# A minibinder against an oomycete protein-disulfide reductase

A loop tyrosine, just ahead of a cysteine-proline-proline-cysteine motif, was the landmark of this site on a protein-disulfide reductase from Oomycota. Nearby lay the motif's prolines, a loop bearing phenylalanine and isoleucine, and a rim of mostly basic side chains. Nothing was tested at the bench: all structures and effects on binding were computed.

Target sequence: MDALLHNEPLLNKAGAVVPLAQALSQKKVIGLYFSGHYCPPCRKFTPILAQVYEEIQDDHDDVEIIFVSSDKEVEKFDEYYKEMPWLALPWAKRDLKAELCEKFGVKFIPTLVFLNDKGEIVEREGRSFIEKNAADIDAVLEHLRK

Starting binder, 83 residues: GSLPERVEAALDRIYEIMDEIEEDPEEYEEEKEELDEMADLLFEAYYDSDELSEAQKERIKAALVRYHELVPEKEAEVERRRQ

The predicted pose of the binder on its target:
Amino acid sequence: MDALLHNEPLLNKAGAVVPLAQALSQKKVIGLYFSGHYCPPCRKFTPILAQVYEEIQDDHDDVEIIFVSSDKEVEKFDEYYKEMPWLALPWAKRDLKAELCEKFGVKFIPTLVFLNDKGEIVEREGRSFIEKNAADIDAVLEHLRK
Amino acid sequence: GSLPERVEAALDRIYEIMDEIEEDPEEYEEEKEELDEMADLLFEAYYDSDELSEAQKERIKAALVRYHELVPEKEAEVERRRQ
């Protein structure tokens, strides 16, 4: 994960940037969530993902999600991030965002890719997987932790 | 209409709207709601249907790529005008 994310600190909900090793400490499942405020399917999916994430966080501490924004203005990033309970790549890291999109073949959004702690893909189609399995957190965790 | 027929109509319409906006950027705010409706339909069809041919899926993908290149730029232009 460190090499993939260039050891960049991540933004948390308290408005702080957290060193990457600290932010992802003990995380076995990491989701990269490519999304944008302008995008109607993104705005429909984000609350579904938020509900699943919060249910996971109630009893588990090994899952994290990182928002990677496609918005073109920091104000739109800030507005949209208010709707999310997870971490974010700081909006200014536009080169790293572009590199991640290329690496994972992200052509349009929303896109959710789940990785293990080695940065290997566990689920390439995370959005559809979450939508289909949102009611069964145990099945979600069993699949993502493999 | 059937899903493949609704997809063909949405593809025709979304390209027409995107062409109009590129020719006359002032049309964006007026056309945005319909543009977004077409994109939403195409996105759902791309992921949620077994009824589409691979050729239709590739055309949806191309349309959505163009949408995601165009719209955030236009939203940024609108935001700058509000300031």

The binder's second helix lay across target P40, P41 and F108, while its third ran from target K107 and F108 past Y38 to E73. Every substitution was made in the binder, starting from the best design so far, called the baseline.

## 1. Y67Q+H68W+A76L+R82K

On helix 3, binder Y67 rested against target Y38, while binder H68 touched target Y38, C39, F108 and I109, hydrogen-bonding to Y38 and the I109 backbone. Binder A76 met target E73, and binder R82 sat near the similarly charged target K76. This variant's predicted binding was far weaker than the baseline's.

It could not be placed reliably on the target. Losing one ring and enlarging its neighbour may have spoiled the fit around target Y38, though no single substitution could be blamed.

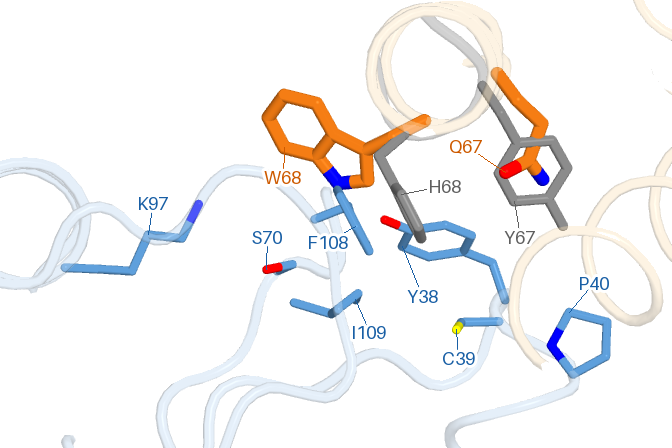
H68W and Y67Q laid onto the baseline pose near target Y38, C39, F108 and I109, with old side chains gray, new ones orange and target residues blue. The close-ups each come from a single predicted structure, whose polar contacts are dashed; the text goes by what most predictions agree on, which may be fewer bonds.

## 2. A39I

Binder A39, on helix 2, had no lasting contact with the target. The prediction flagged A39I as a large affinity gain, and it became the baseline.

Binder I39 settled against target P41, probably filling space that a methyl group could not reach. Binder D36 gained a salt bridge to target R43, and binder Y67 a hydrogen bond to the backbone of target Y38. The apparent costs were tolerated: binder K32 came near the positive target R43, binder E44 lost its salt bridge to target K44, and binder V71 left target Y38.

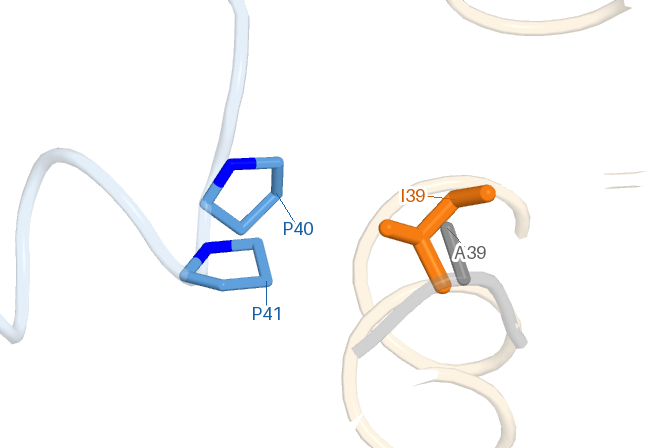
A39I beside target P40 and P41.

## 3. H68T

Binder H68 lay among target Y38, C39, F108 and I109, with hydrogen bonds to Y38 and the I109 backbone. H68T yielded a binder expected to grip the target more firmly than the baseline, and it was carried forward.

Threonine kept touching target F108 and I109 and made a backbone hydrogen bond with target Y38. Binder Y67 now reached target C39, binder V71 returned to target Y38, and binder E79 traded a salt bridge to target K76 for contact with target E73. The smaller side chain may have let helix 3 sit more snugly.

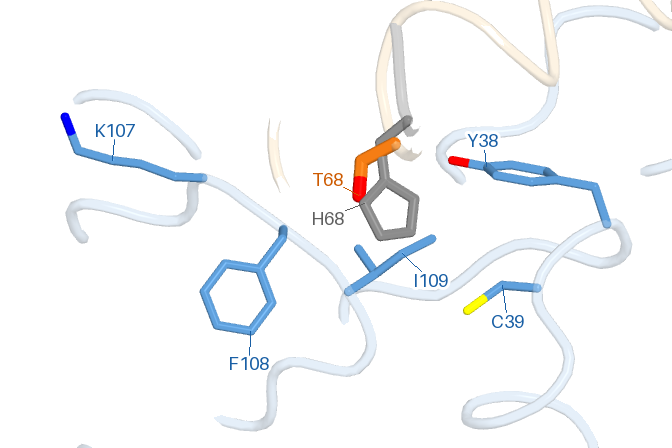
H68T among target Y38, C39, F108 and I109.

## 4. Y47I+Y67K+P72V+E79Q

Binder Y47 leaned on target F108 and R127, binder Y67 on target Y38 and C39, binder P72 on target Y38 and K72, and binder E79 on target E73. Set against the baseline, the variant's modelled binding was far inferior.

No dependable bound arrangement emerged. Removing aromatic rings from both contacting helices was a plausible cause, but the substitutions were not separated.

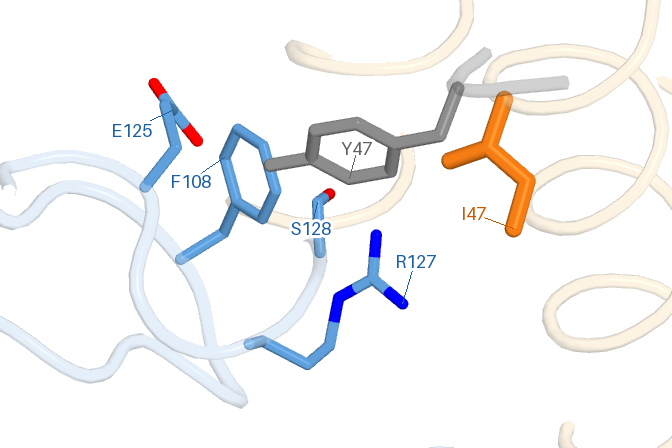
Y47I laid onto the baseline pose near target F108, E125, R127 and S128.

## 5. D36Q

Binder D36, on helix 2, touched target P40 and formed a salt bridge with target R43. For this binder, D36Q was predicted to hinder binding severely.

The binder's position became uncertain. Glutamine is longer and neutral, so the result suggested that a short, negative side chain helped anchor the helix beside the arginine.

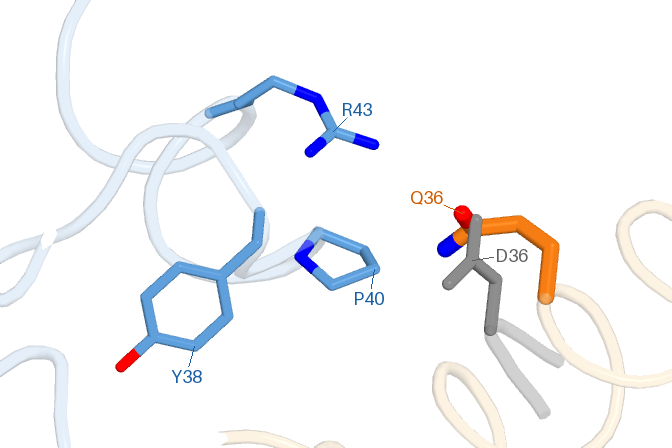
D36Q with target Y38, P40 and R43.

## 6. E75R

Binder E75, on helix 3, only grazed target Y38, E73 and K76. With E75R, computed binding was much weaker than that of the baseline.

The model gave no trustworthy complex. Arginine may have been repelled by target K72 and K76, since charge can act even where direct contact is slight.

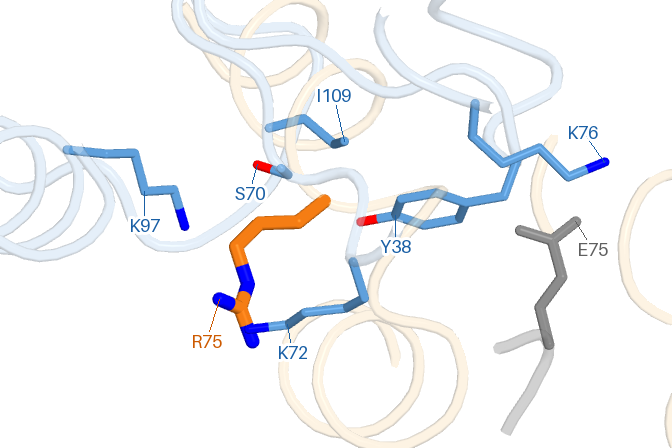
E75R laid onto the baseline pose near target Y38, K72 and K76.

## 7. Y67M

Binder Y67 lay against target Y38 and C39 and hydrogen-bonded to the backbone of the former. Y67M was flagged for a large predicted loss of affinity.

No convincing placement was found. Methionine is hydrophobic but flexible, and probably could not replace the broad, flat face of the ring.

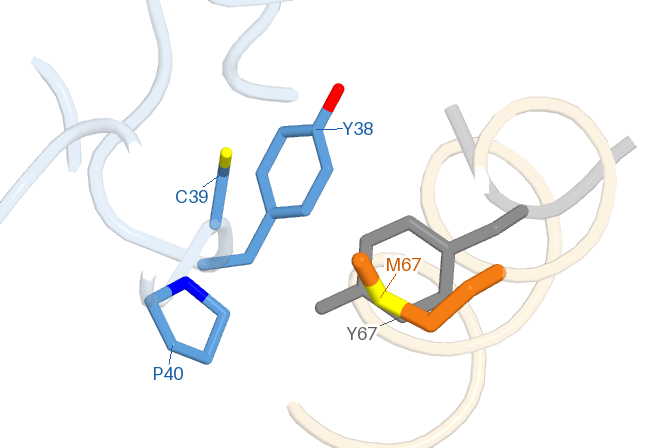
Y67M beside target Y38, C39 and P40.

## 8. Y67I

The same binder tyrosine, in contact with target Y38 and C39, was changed to isoleucine. The resulting binder was predicted to hold the target far less firmly than the baseline.

Its placement was again unresolved. Isoleucine is shorter and branches near the backbone; together with Y67M, it suggested that hydrophobicity alone was insufficient here.

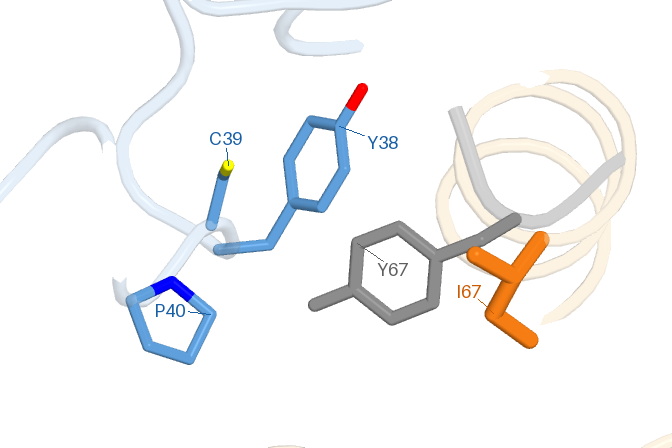
Y67I laid onto the baseline pose by target Y38, C39 and P40.

## 9. I39A+T68V+A76L+E79D

Binder I39 touched target P41, binder T68 met target Y38, F108 and I109, and binder A76 and E79 both contacted target E73. Compared with the baseline, this variant was computed to bind far worse.

There was no reliable interface to inspect. Undoing the favorable A39I substitution probably contributed, although the other changes may have added to the loss.

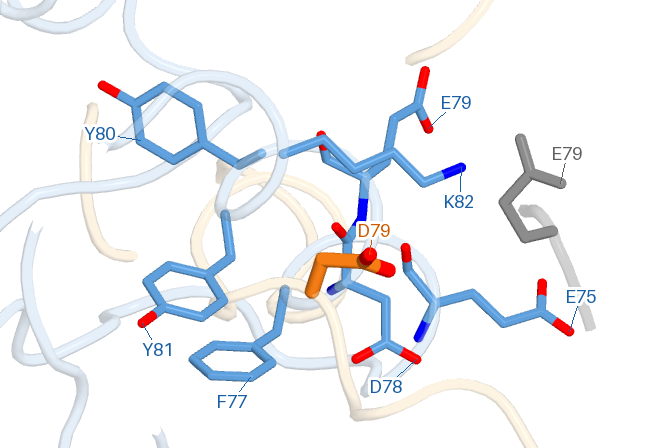
Binder E79D laid onto the baseline pose, with target E75 and target F77 through K82.

## 10. A76L

Binder A76, late in helix 3, rested on target E73. On its own, A76L hindered predicted binding, and the baseline stood.

Leucine still touched target E73, but binder E79 left that residue and formed a salt bridge with target K76. A bulky nonpolar group may have fitted this charged edge less well than alanine.

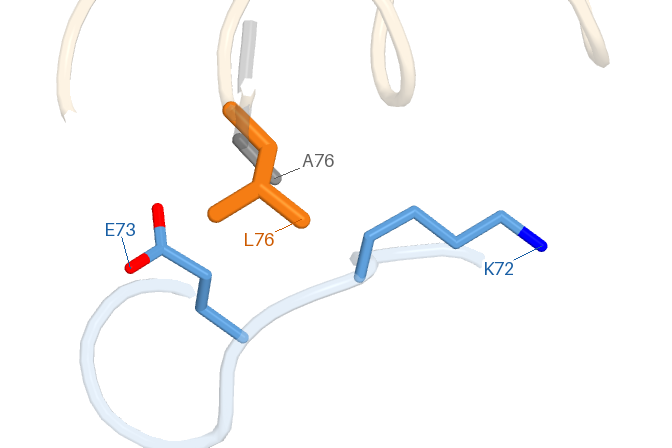
A76L next to target K72 and E73.

## 11. D40N

Binder D40, on helix 2, formed a salt bridge with target K44. Modelled binding of the D40N variant was on par with the baseline's, and it was not kept.

Asparagine only brushed target P40, P41 and K44, while binder E44 took up a salt bridge with the lysine. That handover may have covered the missing charge.

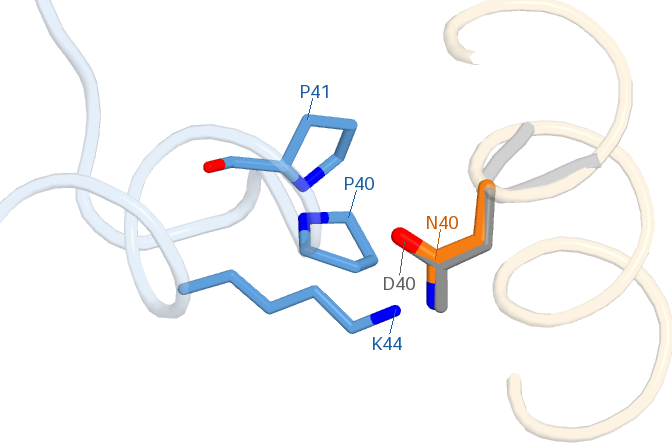
D40N near target P40, P41 and K44.

## 12. E29L+D40M+L64F+V65I

Binder E29 had no stable target contact, binder D40 paired with target K44, and binder L64 and V65 touched target F108 and K107, respectively. The model flagged this combination for a large drop in affinity.

Binder L29 stayed clear, M40 lay on the target's P40 and P41, and binder F64 and I65 kept their predecessors' partners. Binder E44 picked up target K44. These contacts did not explain the loss; crowding by the larger residues near target F108 was one possibility.

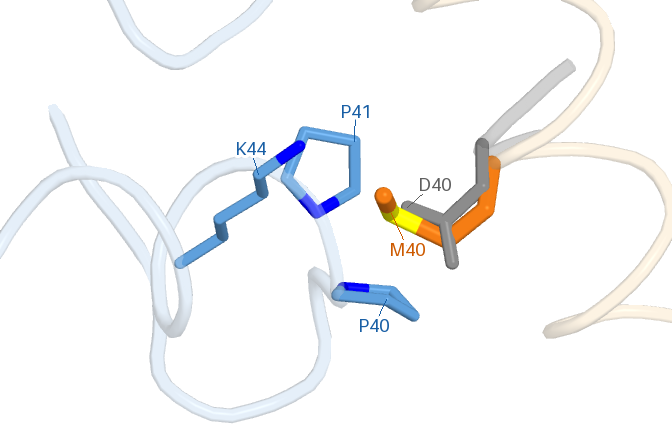
D40M with target P40, P41 and K44.

## 13. A76P

Binder A76, which contacted target E73, was replaced by proline. A76P gave a binder with a far looser predicted grip than the baseline.

No bound position could be assigned with confidence. Proline lacks the backbone amide hydrogen used in helical bonding and may have distorted this stretch of helix 3.

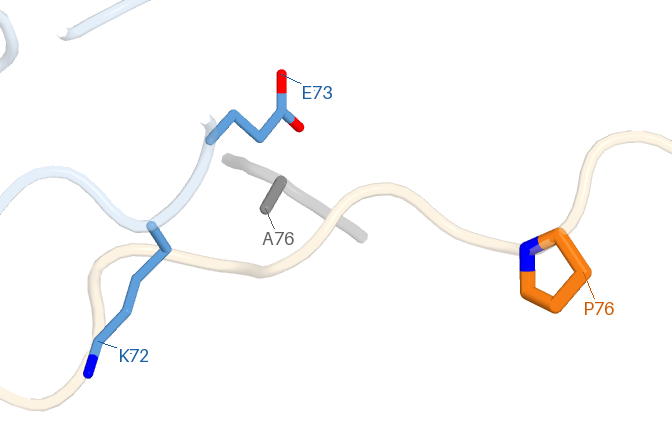
A76P laid onto the baseline pose beside target K72 and E73.

## 14. D40Q+E44D+E75I+E79D

Binder D40 paired with target K44, while binder E44 had no steady partner. Binder E75 skimmed target Y38, E73 and K76, and binder E79 touched target E73. Set against the baseline, predicted binding was superior, and all four substitutions were carried forward.

Binder Q40 rested on target P41, binder D44 grazed target K44, and binder I75 kept only the faint contacts of its predecessor. Binder D79 stayed against target E73 despite their like charges. Fuller coverage of the proline may have helped, but no substitution could be credited alone.

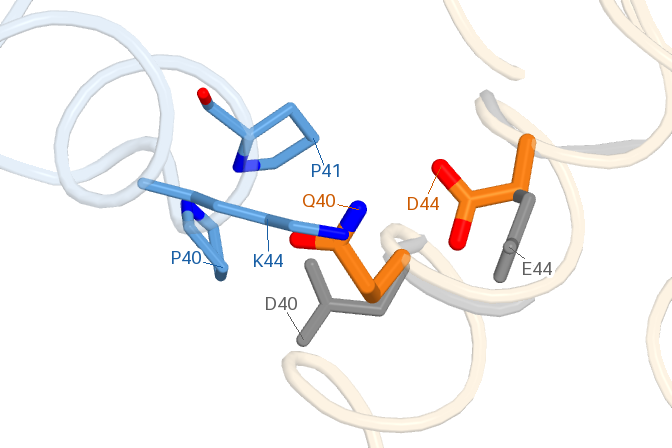
D40Q and E44D by target P40, P41 and K44.

## 15. E29Y

Binder E29, on helix 2, made no persistent contact with the target. E29Y was computed to be roughly neutral for binding and was not retained.

The tyrosine likewise found no partner, although binder I75 now settled on target Y38. The position probably lay too far from the interface to matter much.

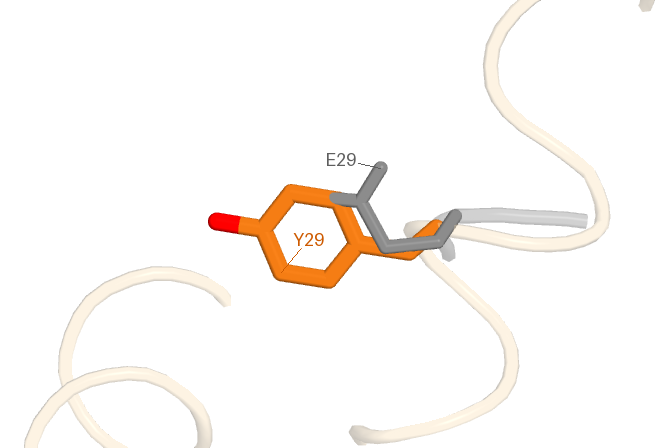
E29Y, with no target residue close enough to draw.

## 16. Q40M+T68N+I75E+D79E

Binder Q40 touched target P41, and binder T68 met target Y38, F108 and I109. Binder I75 brushed target Y38, E73 and K76, and binder D79 lay against target E73. This variant's expected binding was weaker than the baseline's.

Binder M40 covered target P40 and P41, and binder N68 hydrogen-bonded to target Y38 while touching it, F108 and I109. The restored glutamates made only faint contact, and binder Y67 lost target C39. That loss might have reflected poorer seating of helix 3, but the responsible substitution was not isolated.

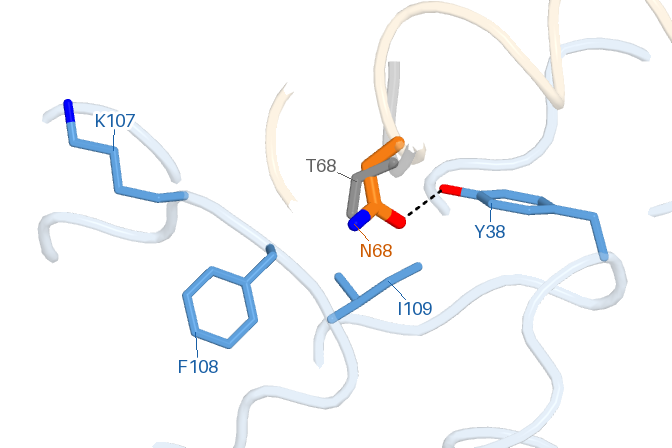
T68N among target Y38, K107, F108 and I109.

## 17. Y67F

Binder Y67 contacted target Y38 and C39, with a hydrogen bond to the Y38 backbone. Y67F was flagged as making little difference to predicted affinity, and the baseline stayed.

Phenylalanine lost the hydrogen bond but kept both neighbours and added target P40. Binder I39 also reached target P40, and binder V65 reached target F108. Read alongside Y67M and Y67I, this suggested that the ring mattered more than the hydroxyl.

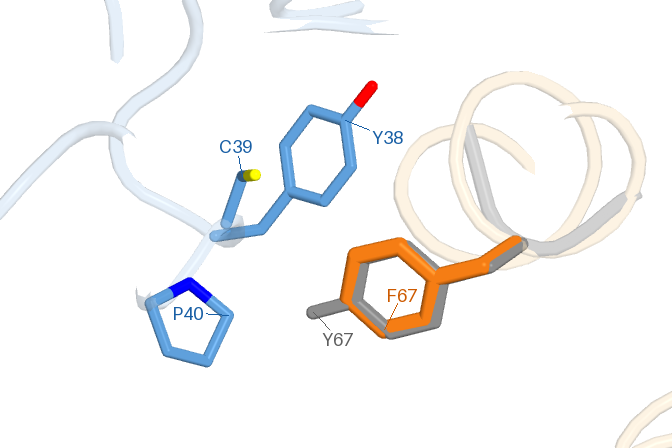
Y67F beside target Y38, C39 and P40.

## The final design and what the target favored

The best design was variant 14, carrying A39I+D40Q+E44D+H68T+E75I+E79D relative to the start. It was predicted to bind far better than the starting binder, with a confidently modelled interface.

Final sequence: GSLPERVEAALDRIYEIMDEIEEDPEEYEEEKEELDEMIQLLFDAYYDSDELSEAQKERIKAALVRYTELVPEKIAEVDRRRQ

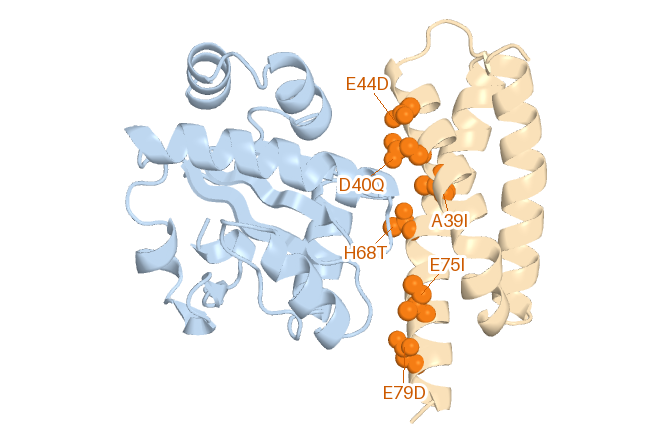
The whole final complex, with the target pale blue, the binder pale orange and side chains that differ from the start as orange spheres.

The predictions favored close, mostly nonpolar coverage of the target's Y38 to P41 segment. On the binder, that meant isoleucine at 39, a tyrosine or phenylalanine ring at 67 and a compact threonine at 68, supported by aspartate at 36 facing target R43. Binder F43, Y46, Y47 and L64 surrounded target F108, although none was tested alone. Binder position 40 did not need a charge, and glutamine there was part of the best combination.

The predictions disfavored methionine or isoleucine at binder position 67, glutamine at 36, arginine at 75 near the target's lysines, and leucine or proline in place of the small alanine at 76. Methionine at binder position 40 appeared only in combinations predicted to bind worse, so its own effect remained open, but its wider contact with the target prolines was no guarantee of a better design.